Study Guide: A Nanobody on a Bacterial Ubiquitin-Like Surface

The binder in this guide covers a greasy strand face, edged by glycine-containing loops, on a multi-ubiquitin domain-containing protein from Bacteria. The binder is a nanobody of 120 residues. Every structure and every verdict on binding below comes from computation, not from experiment.

Target sequence: MNQVDSQSAAAQQVPPAAKPDKHVVTVTVDGQAKEVARGNHLVSEFKASVGVPADYELDQVVDGEFKPLADDATLHIKGGEVFVSHVRRGGSS
Starting binder sequence: DVQLVESGGGLVQPGGSLRLSCAASGDFPSILMMGWYRQAPGKQRELVATIISETNTKYADSVKGRFTISRDNAKNTVYLQMNSLRPEDTAVYYCNALIQYGPGDYGFYWGQGTLVTVSS

Structure prediction before any mutation:
């Protein structure tokens, strides 16, 4: 369950400069840099957008551990996240 | 088998500098990511910095501008340059590595840690 890990309000408030809206940020997937939209993603759609096959498991690398992400979960992207993918066993499609 | 060996820890006065090194040895094809974590007494281990490439690094907010992570791929070694050290940087510092063996085949490895003490 990956709904809303996000609440680090680390971003500086920049009152006079308008922030650009919808930003593309960089994440790493299987060692490769990928540009993705900032904000919420359905994991299955995120996988397709970064080239991870639908039948692979996507894990986020957090605190030196793999955190599995279910295809129907919501992933919040803020930039700098690291993902790896794994071949699923037993139930492949 | 993969071993990570940290070095460079020690006692330093506030405002001082230390450089940590961590060398990976063993039989493995490539290291995807290396990083530094730390654990102070009574606290959980926390991220300090990670590096995938020269242009792909991440730092904890508490160390930005003071610490620099770098990597020598030919030596399978990661470094942490720690400047402007403060007493709250006192901790055991752990190296880790994420190794990719093939598609869908990854492993995490941790070193044994090196102690950094910042005290006057």

Residues are numbered sequentially along each chain, so the nanobody numbers follow no antibody scheme. On the target, V61, F66, V82 and V84 supply most of the greasy surface. Around them lie the loop residues D30, G31, D63 and G64, with T28, E65, S85 and H86 on the strands. In the starting model, binder L98, Y106 and F108 from CDR3 cover F66 and its neighbors. L32 and M33 from CDR1 rest on G31 and V82, and I52 and N56 from CDR2 reach T28. Framework residues Y37 and W110 sit against the D63-G64 loop. Each round mutates the parent sequence, meaning the best design so far, and the starting binder is the first parent.

1. Q: The parent's N56, in CDR2, hydrogen-bonds to target T28, while N96, in CDR3, only grazes G64. Are N56I and N96Y, made together, a neutral change as far as binding goes?
A: No, the pair is predicted to be strongly detrimental, so the parent sequence stays. The model no longer settles on a reliable placement, so new contacts can't be read. One likely factor is that isoleucine has no polar group with which to replace the bond to T28, but the round can't separate the two mutations.

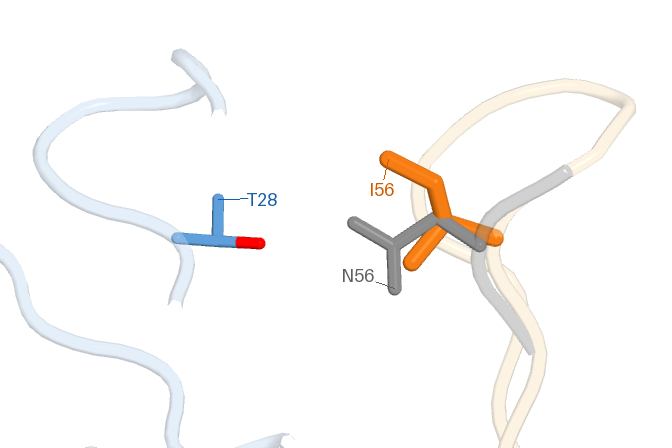
Close-up of N56I near target T28, with the variant laid onto the earlier design's pose; the old side chain is gray, the new one orange and the target blue. In every panel, a dashed line is a polar contact in that particular model; the discussion ignores those that don't recur across predictions.

2. Q: G104, in CDR3, makes a hydrogen bond from its backbone to target H86, and F108 packs against V61, G64, E65 and F66. Is the pair G104H and F108Y an upgrade?
A: No, it is more of a sidegrade, with predicted binding about the same, and the parent sequence stays. H104 now packs on target Y56 and hydrogen-bonds to S85, while Y108 keeps all four of the old contacts. Elsewhere M33 loses V82, and Y106 loses F66 and H86. Gains and losses may simply offset each other.

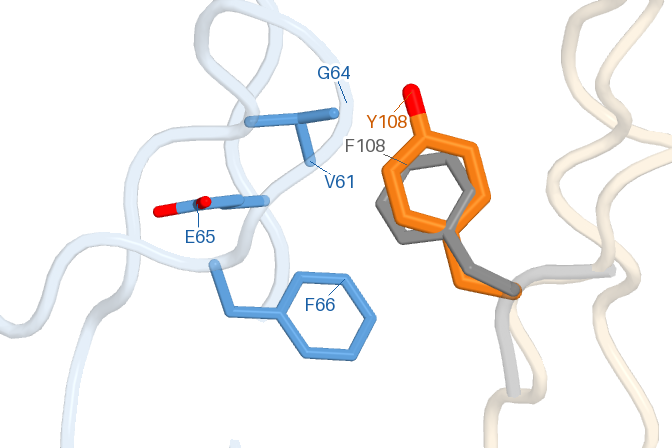
Close-up of F108Y beside target V61, G64, E65 and F66.

3. Q: M33, in CDR1, packs on target V82. Identify the impact of M33L on the binding strength of this binder.
A: Binding strength is predicted to decrease, plainly though not drastically, and methionine stays in the parent sequence. The model gives no dependable pose from which to read L33's contacts. Both side chains are greasy, so polarity is not the issue; leucine's shorter, branched shape may suit this spot less well than methionine's long, flexible one.

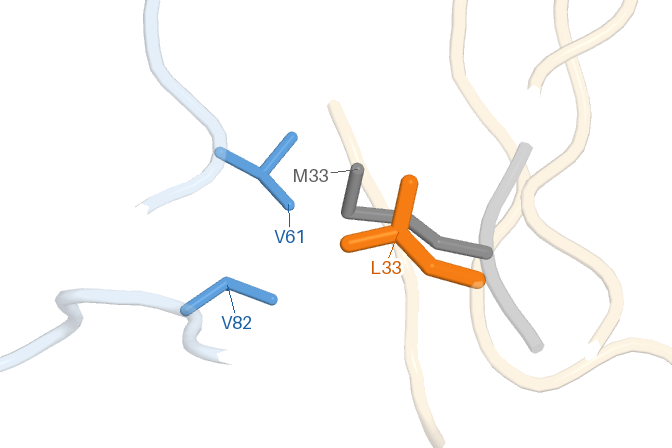
Close-up of M33L beside target V61 and V82.

4. Q: L32, in CDR1, packs on target G31, and I52, in CDR2, packs on T28 and V82. Is L32T with I52Y a neutral change as far as binding goes?
A: No, it is predicted to be detrimental by a large margin, and the parent sequence is unchanged. The complex is not modelled reliably enough to assign new contacts. Threonine is smaller and more polar than leucine, and tyrosine is much bulkier than isoleucine, so either swap could disturb the greasy packing. Nothing here says which matters more.

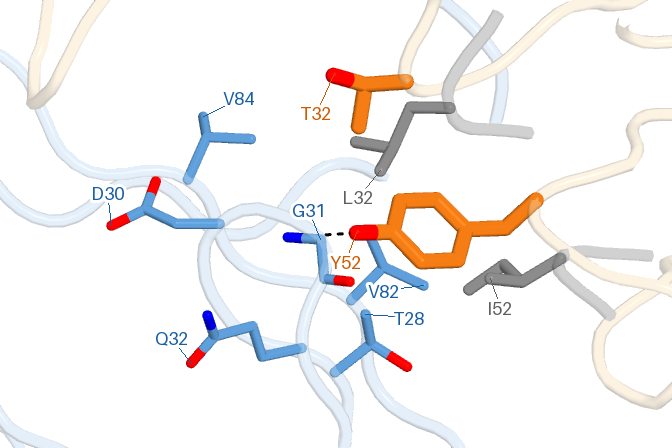
Close-up of L32T and I52Y near target T28, D30, G31, Q32, V82 and V84.

5. Q: N96 just brushes target G64, and F108 packs on V61, G64, E65 and F66. Is the combination N96F and F108M an upgrade?
A: No, it is a downgrade, and a large one by prediction; neither mutation is kept. No trustworthy pose emerges, so the contacts don't explain the result. M108 gives up an aromatic ring that lay against F66, while F96 puts a bulky ring where a small polar side chain had been. Either could contribute.

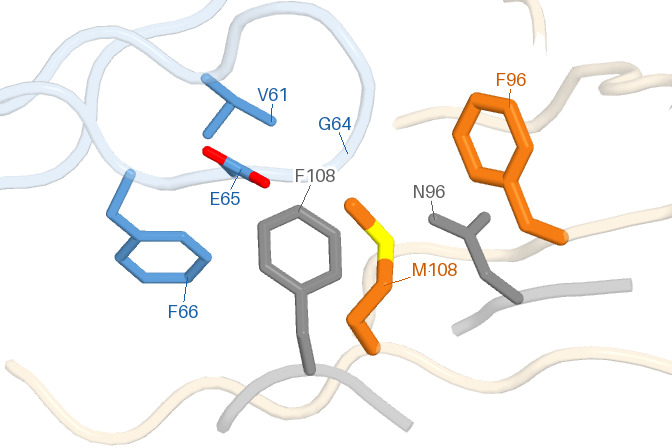
Close-up of N96F and F108M near target V61, G64, E65 and F66.

6. Q: L98 packs on target F66, and F108 covers V61, G64, E65 and F66. Identify the impact of L98G plus F108L on the binding strength of this binder.
A: Binding strength is predicted to decrease sharply, and the parent sequence keeps both residues. The new arrangement is too uncertain to describe. Glycine has no side chain, so G98 probably leaves F66 less well covered. What L108 does by itself remains unknown, because the two mutations arrive together.

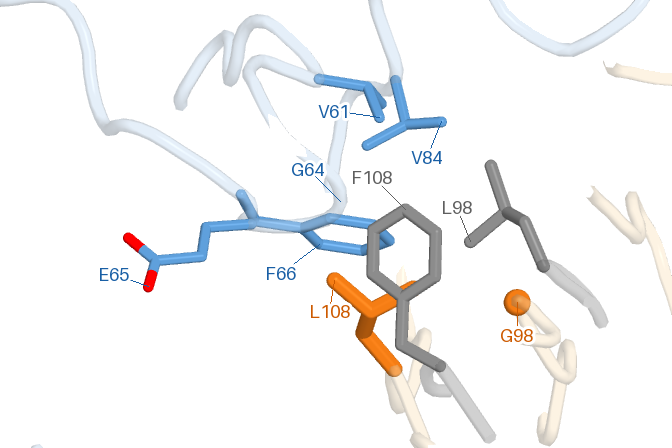
Close-up of L98G and F108L near target V61, G64, E65, F66 and V84.

7. Q: L32 packs on target G31, and N96 has marginal contact with G64. Is L32F with N96R a neutral change as far as binding goes?
A: No, it is detrimental, with a large predicted loss, and the parent sequence stands. The model offers no firm position for either new side chain. Both are larger than the ones they replace, so crowding is a reasonable guess. Arginine's positive charge might have been expected to suit the acidic residues near G64, but any such benefit does not rescue the pair.

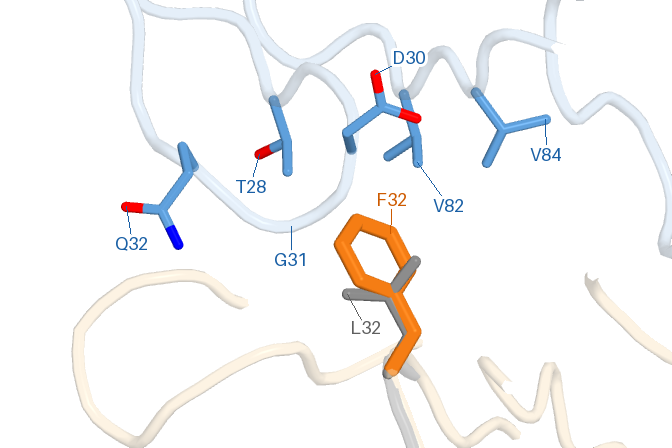
Close-up of L32F near target T28, D30, G31, Q32, V82 and V84, with the variant laid onto the earlier design's pose.

8. Q: F108 still packs on target V61, G64, E65 and F66. Is F108I an upgrade?
A: Yes, it is predicted to be an upgrade, and I108 is carried forward in the new parent sequence. I108 packs on G64, E65 and F66 but no longer on V61, so a count of neighbors would not foretell the gain. Isoleucine is greasy yet smaller than phenylalanine, and perhaps it fits this spot with less strain.

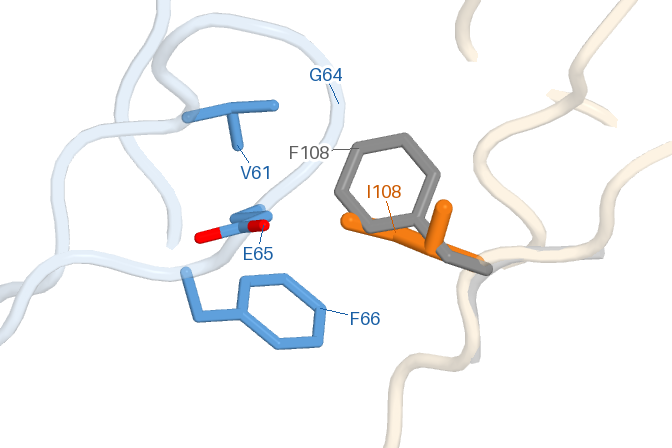
Close-up of F108I beside target V61, G64, E65 and F66.

9. Q: In the new parent, I52 packs on target T28, L98 packs on F66, and G102, in CDR3, has no lasting target contact. Identify the impact of I52V, L98V and G102A together on the binding strength of this binder.
A: Binding strength is predicted to increase, and all three mutations are carried forward. V52 lightly touches T28 and V82, V98 still packs on F66, and A102 remains free of the target. Y106 now also packs on D30. The smaller side chains at 52 and 98 may ease the packing, but the credit can't be divided among the three.

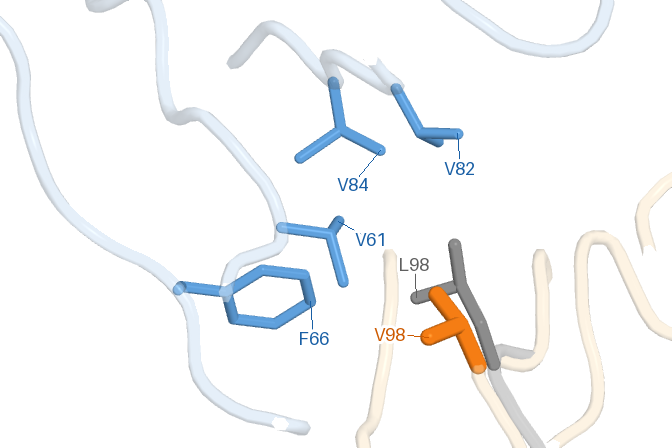
Close-up of L98V near target V61, F66, V82 and V84.

10. Q: K58, in CDR2, makes slight contact with target G79 and G80. Is K58Q a neutral change as far as binding goes?
A: Yes, it is predicted to be neutral, and the parent sequence keeps its lysine. Q58 touches the same two glycines just as lightly. Losing the positive charge seems to cost little here, probably because the side chain is not doing much at the interface in either form.

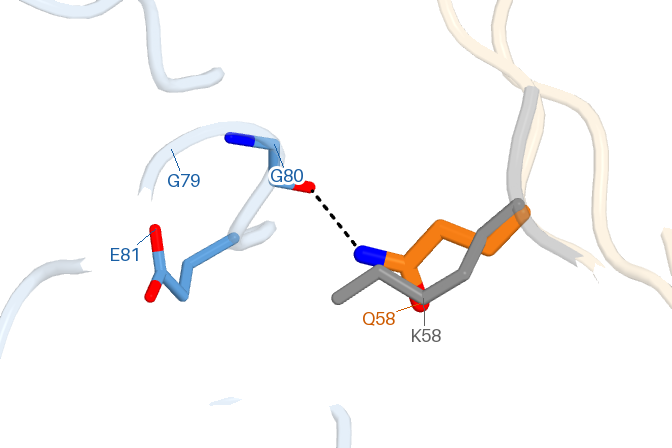
Close-up of K58Q near target G79, G80 and E81.

11. Q: L32 packs on target G31, G104 lightly meets S85 and H86, and G107, in CDR3, skims F66. Is the trio L32V, G104I and G107P an upgrade?
A: No, it is a downgrade with a large predicted loss, and none of the three is kept. The pose is unreliable, so the new contacts stay unknown. Replacing two glycines with bulkier residues, one of them the rigid proline, may stop the CDR3 loop from taking its shape, though L32V could also share the blame.

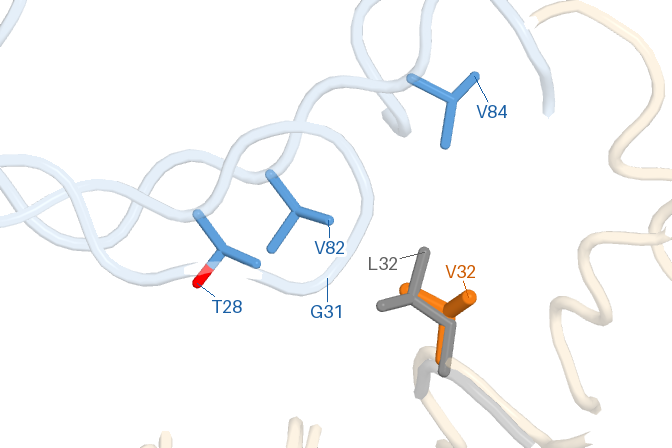
Close-up of L32V near target T28, G31, V82 and V84, with the variant laid onto the earlier design's pose.

12. Q: Q100, in CDR3, has only a light touch on target D30. Identify the impact of Q100M on the binding strength of this binder.
A: Binding strength is predicted to be unaffected, and glutamine stays in the parent sequence. M100 meets D30 just as lightly. Trading a polar side chain for a greasy one changes little, presumably because this position contributes little to begin with.

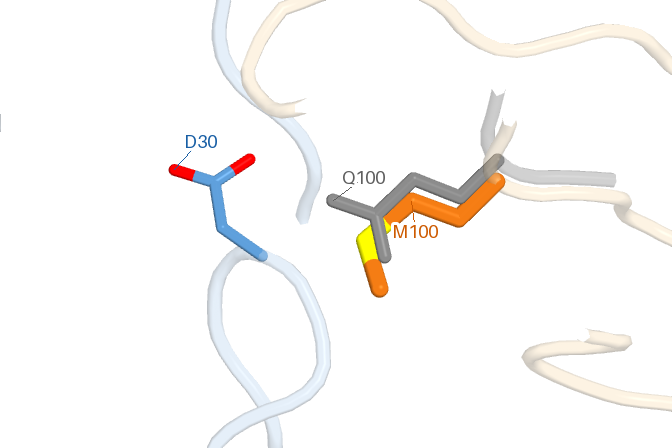
Close-up of Q100M near target D30.

13. Q: V98 packs on target F66, while Y101, in CDR3, has no steady contact with the target. Is V98L with Y101R a neutral change as far as binding goes?
A: No, it is predicted to be beneficial, and both mutations enter the parent sequence. L98 now packs on V61, F66 and V84, while R101 still has no steady contact. The longer leucine probably covers more of the greasy strand face, but a contribution from R101 can't be excluded.

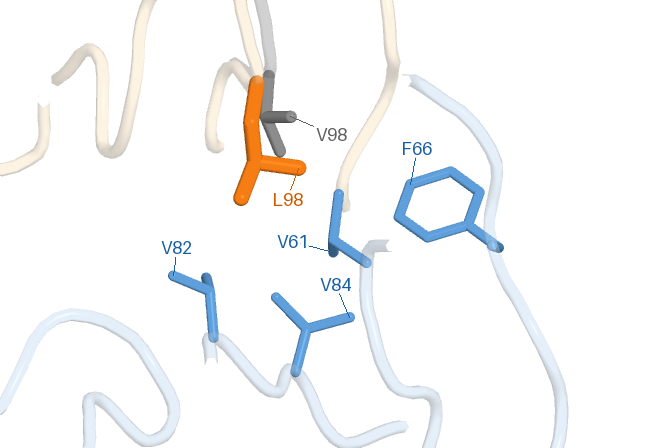
Close-up of V98L beside target V61, F66, V82 and V84.

14. Q: L98 packs on target V61, F66 and V84. With R101 left in place, is L98V an upgrade?
A: No, it is predicted to be a downgrade, and L98 stays. V98 keeps V61 and F66 but loses V84, and M33 loses V61. Some contacts appear elsewhere: L32 on D30, Y106 on H86, and a backbone hydrogen bond between G104 and V87. They evidently don't compensate, and the shorter side chain's poorer greasy cover is the likely reason.

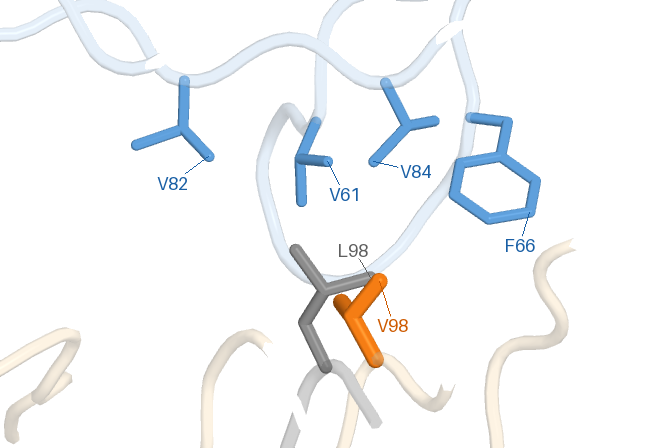
Close-up of L98V beside target V61, F66, V82 and V84.

15. Q: N56 now lies loosely by target T28 and G80, and I108 packs on G64, E65 and F66. Identify the impact of N56G and I108V on the binding strength of this binder.
A: Binding strength is predicted to decrease by a large amount, and the parent sequence is retained. G56 has no steady contact, V108 drops E65, and Y37 loses its side-chain hydrogen bond to the backbone of G64. Both new residues are smaller, so lost cover is a fair inference, with the two effects still tangled.

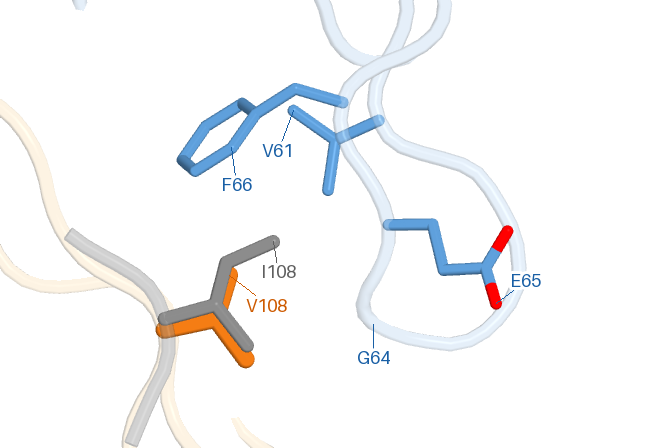
Close-up of I108V beside target V61, G64, E65 and F66.

16. Q: L98 covers target V61, F66 and V84, and Y106 hydrogen-bonds to D30 while packing on D30, F66 and V84. Is L98E with Y106L a neutral change as far as binding goes?
A: No, it is predicted to be severely detrimental, and neither mutation is kept. The model can't place the new side chains with confidence. E98 would bring a negative charge to a greasy patch, and L106 has no hydroxyl with which to bond D30, so both swaps look unfavorable on chemical grounds.

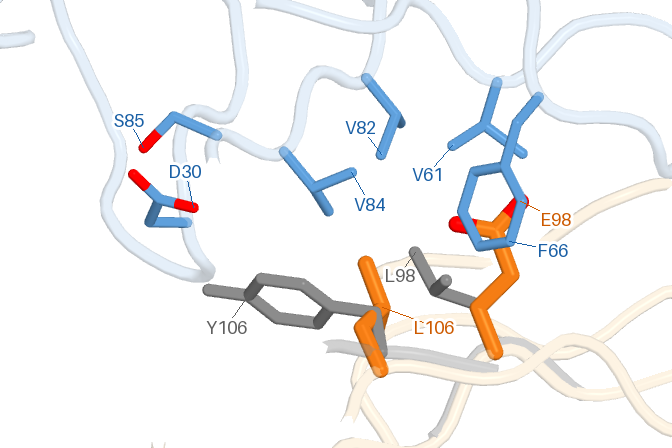
Close-up of L98E and Y106L near target D30, V61, F66, V82, V84 and S85, with the variant laid onto the earlier design's pose.

17. Q: Y106 bonds to target D30 and packs on D30, F66 and V84, while G107 lies at the fringe of F66. Is Y106A with G107I an upgrade?
A: No, it is a downgrade, with a large predicted loss, and the parent sequence remains. A106 packs only on V84, I107 still meets F66 only lightly, and L98 loses V84. N56 gains packing on G80. Losing tyrosine's ring and hydroxyl is the likeliest cause, though I107 may add to the harm.

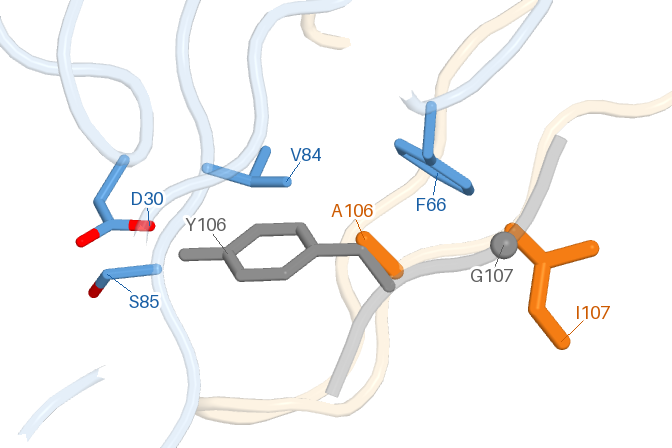
Close-up of Y106A and G107I near target D30, F66, V84 and S85.

18. Q: N96 is in slight contact with target G64, L98 packs on V61, F66 and V84, and Y106 holds D30, F66 and V84. Identify the impact of N96V, L98Y and Y106S on the binding strength of this binder.
A: Binding strength is predicted to decrease greatly, and all three mutations are dropped. No dependable pose is available. S106 keeps a hydroxyl but has no ring, so it probably can't cover F66 and V84 as tyrosine does. The separate effects of V96 and Y98 stay hidden.

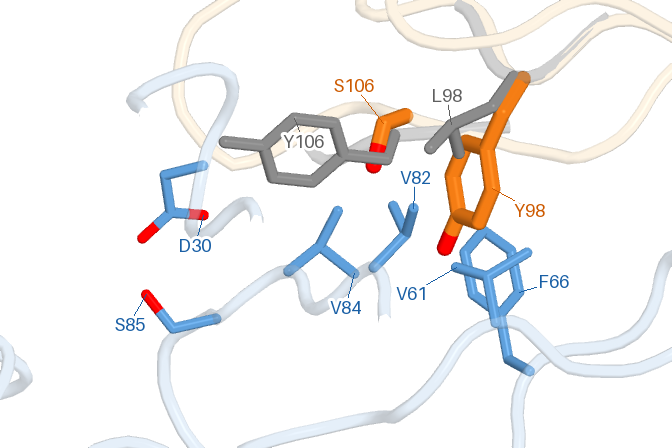
Close-up of L98Y and Y106S near target D30, V61, F66, V82, V84 and S85, with the variant laid onto the earlier design's pose.

19. Q: L32 packs on target G31, and G107 has a faint contact with F66. Is L32F with G107L a neutral change as far as binding goes?
A: No, it is predicted to be detrimental by a wide margin, and the parent sequence stays. F32 packs on both D30 and G31, L107 still only skims F66, and G104 gains a backbone hydrogen bond with V87. L98, however, loses V61. The added bulk may shift the loops, but the contacts alone don't account for so large a drop.

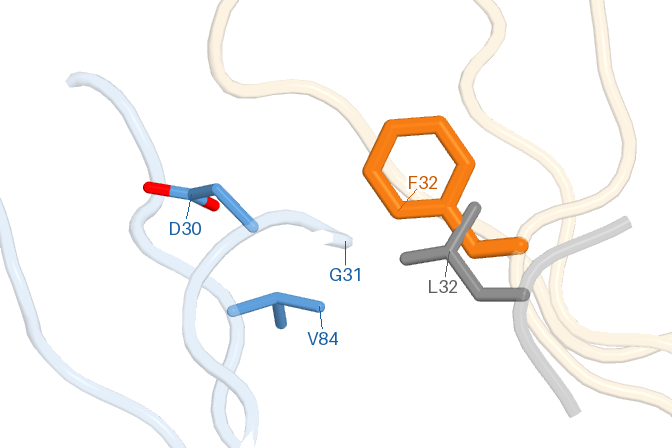
Close-up of L32F near target D30, G31 and V84.

The best design is therefore the parent sequence set in round 13. It differs from the starting binder by I52V, Y101R, G102A and F108I, with L98 back to its original leucine, and its predicted binding is far better than the start's.

Final binder sequence: DVQLVESGGGLVQPGGSLRLSCAASGDFPSILMMGWYRQAPGKQRELVATIVSETNTKYADSVKGRFTISRDNAKNTVYLQMNSLRPEDTAVYYCNALIQRAPGDYGIYWGQGTLVTVSS

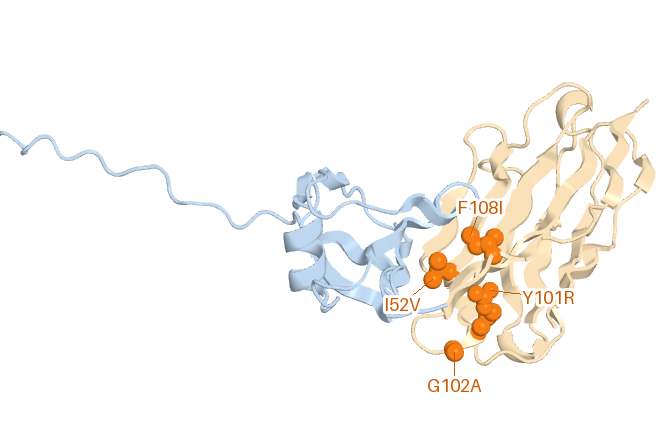
The whole final complex, with the target pale blue, the binder pale orange, and the side chains that differ from the start shown as orange spheres.

What does this target want from a binder? The predictions favor a greasy CDR3 core over V61, F66 and V84. At 98, leucine is the best supported choice: valine alone is worse in the final background, and glycine, glutamate and tyrosine appear only in combinations that fail badly. At 108, isoleucine beats phenylalanine in a direct comparison; leucine, methionine and valine fare poorly, but always with a partner mutation. At 106, tyrosine offers both a ring for F66 and V84 and a hydrogen bond to D30, and every round that removes it is predicted to be much weaker, again never in isolation.

In CDR1, the predictions favor methionine over leucine at 33, and leucine at 32, where every replacement tried sits in a poor combination. Valine at 52 belongs to a favorable trio, so its own share is unknown. Keeping N56, N96 and G107 is the cautious choice, since every round that changes them does badly, though other mutations are always present. Positions 58 and 100 tolerate the single swaps tried. Above all, avoid placing charge on the greasy patch, stripping away its cover, or adding bulk to the CDR3 glycines at 104 and 107 without testing each change alone.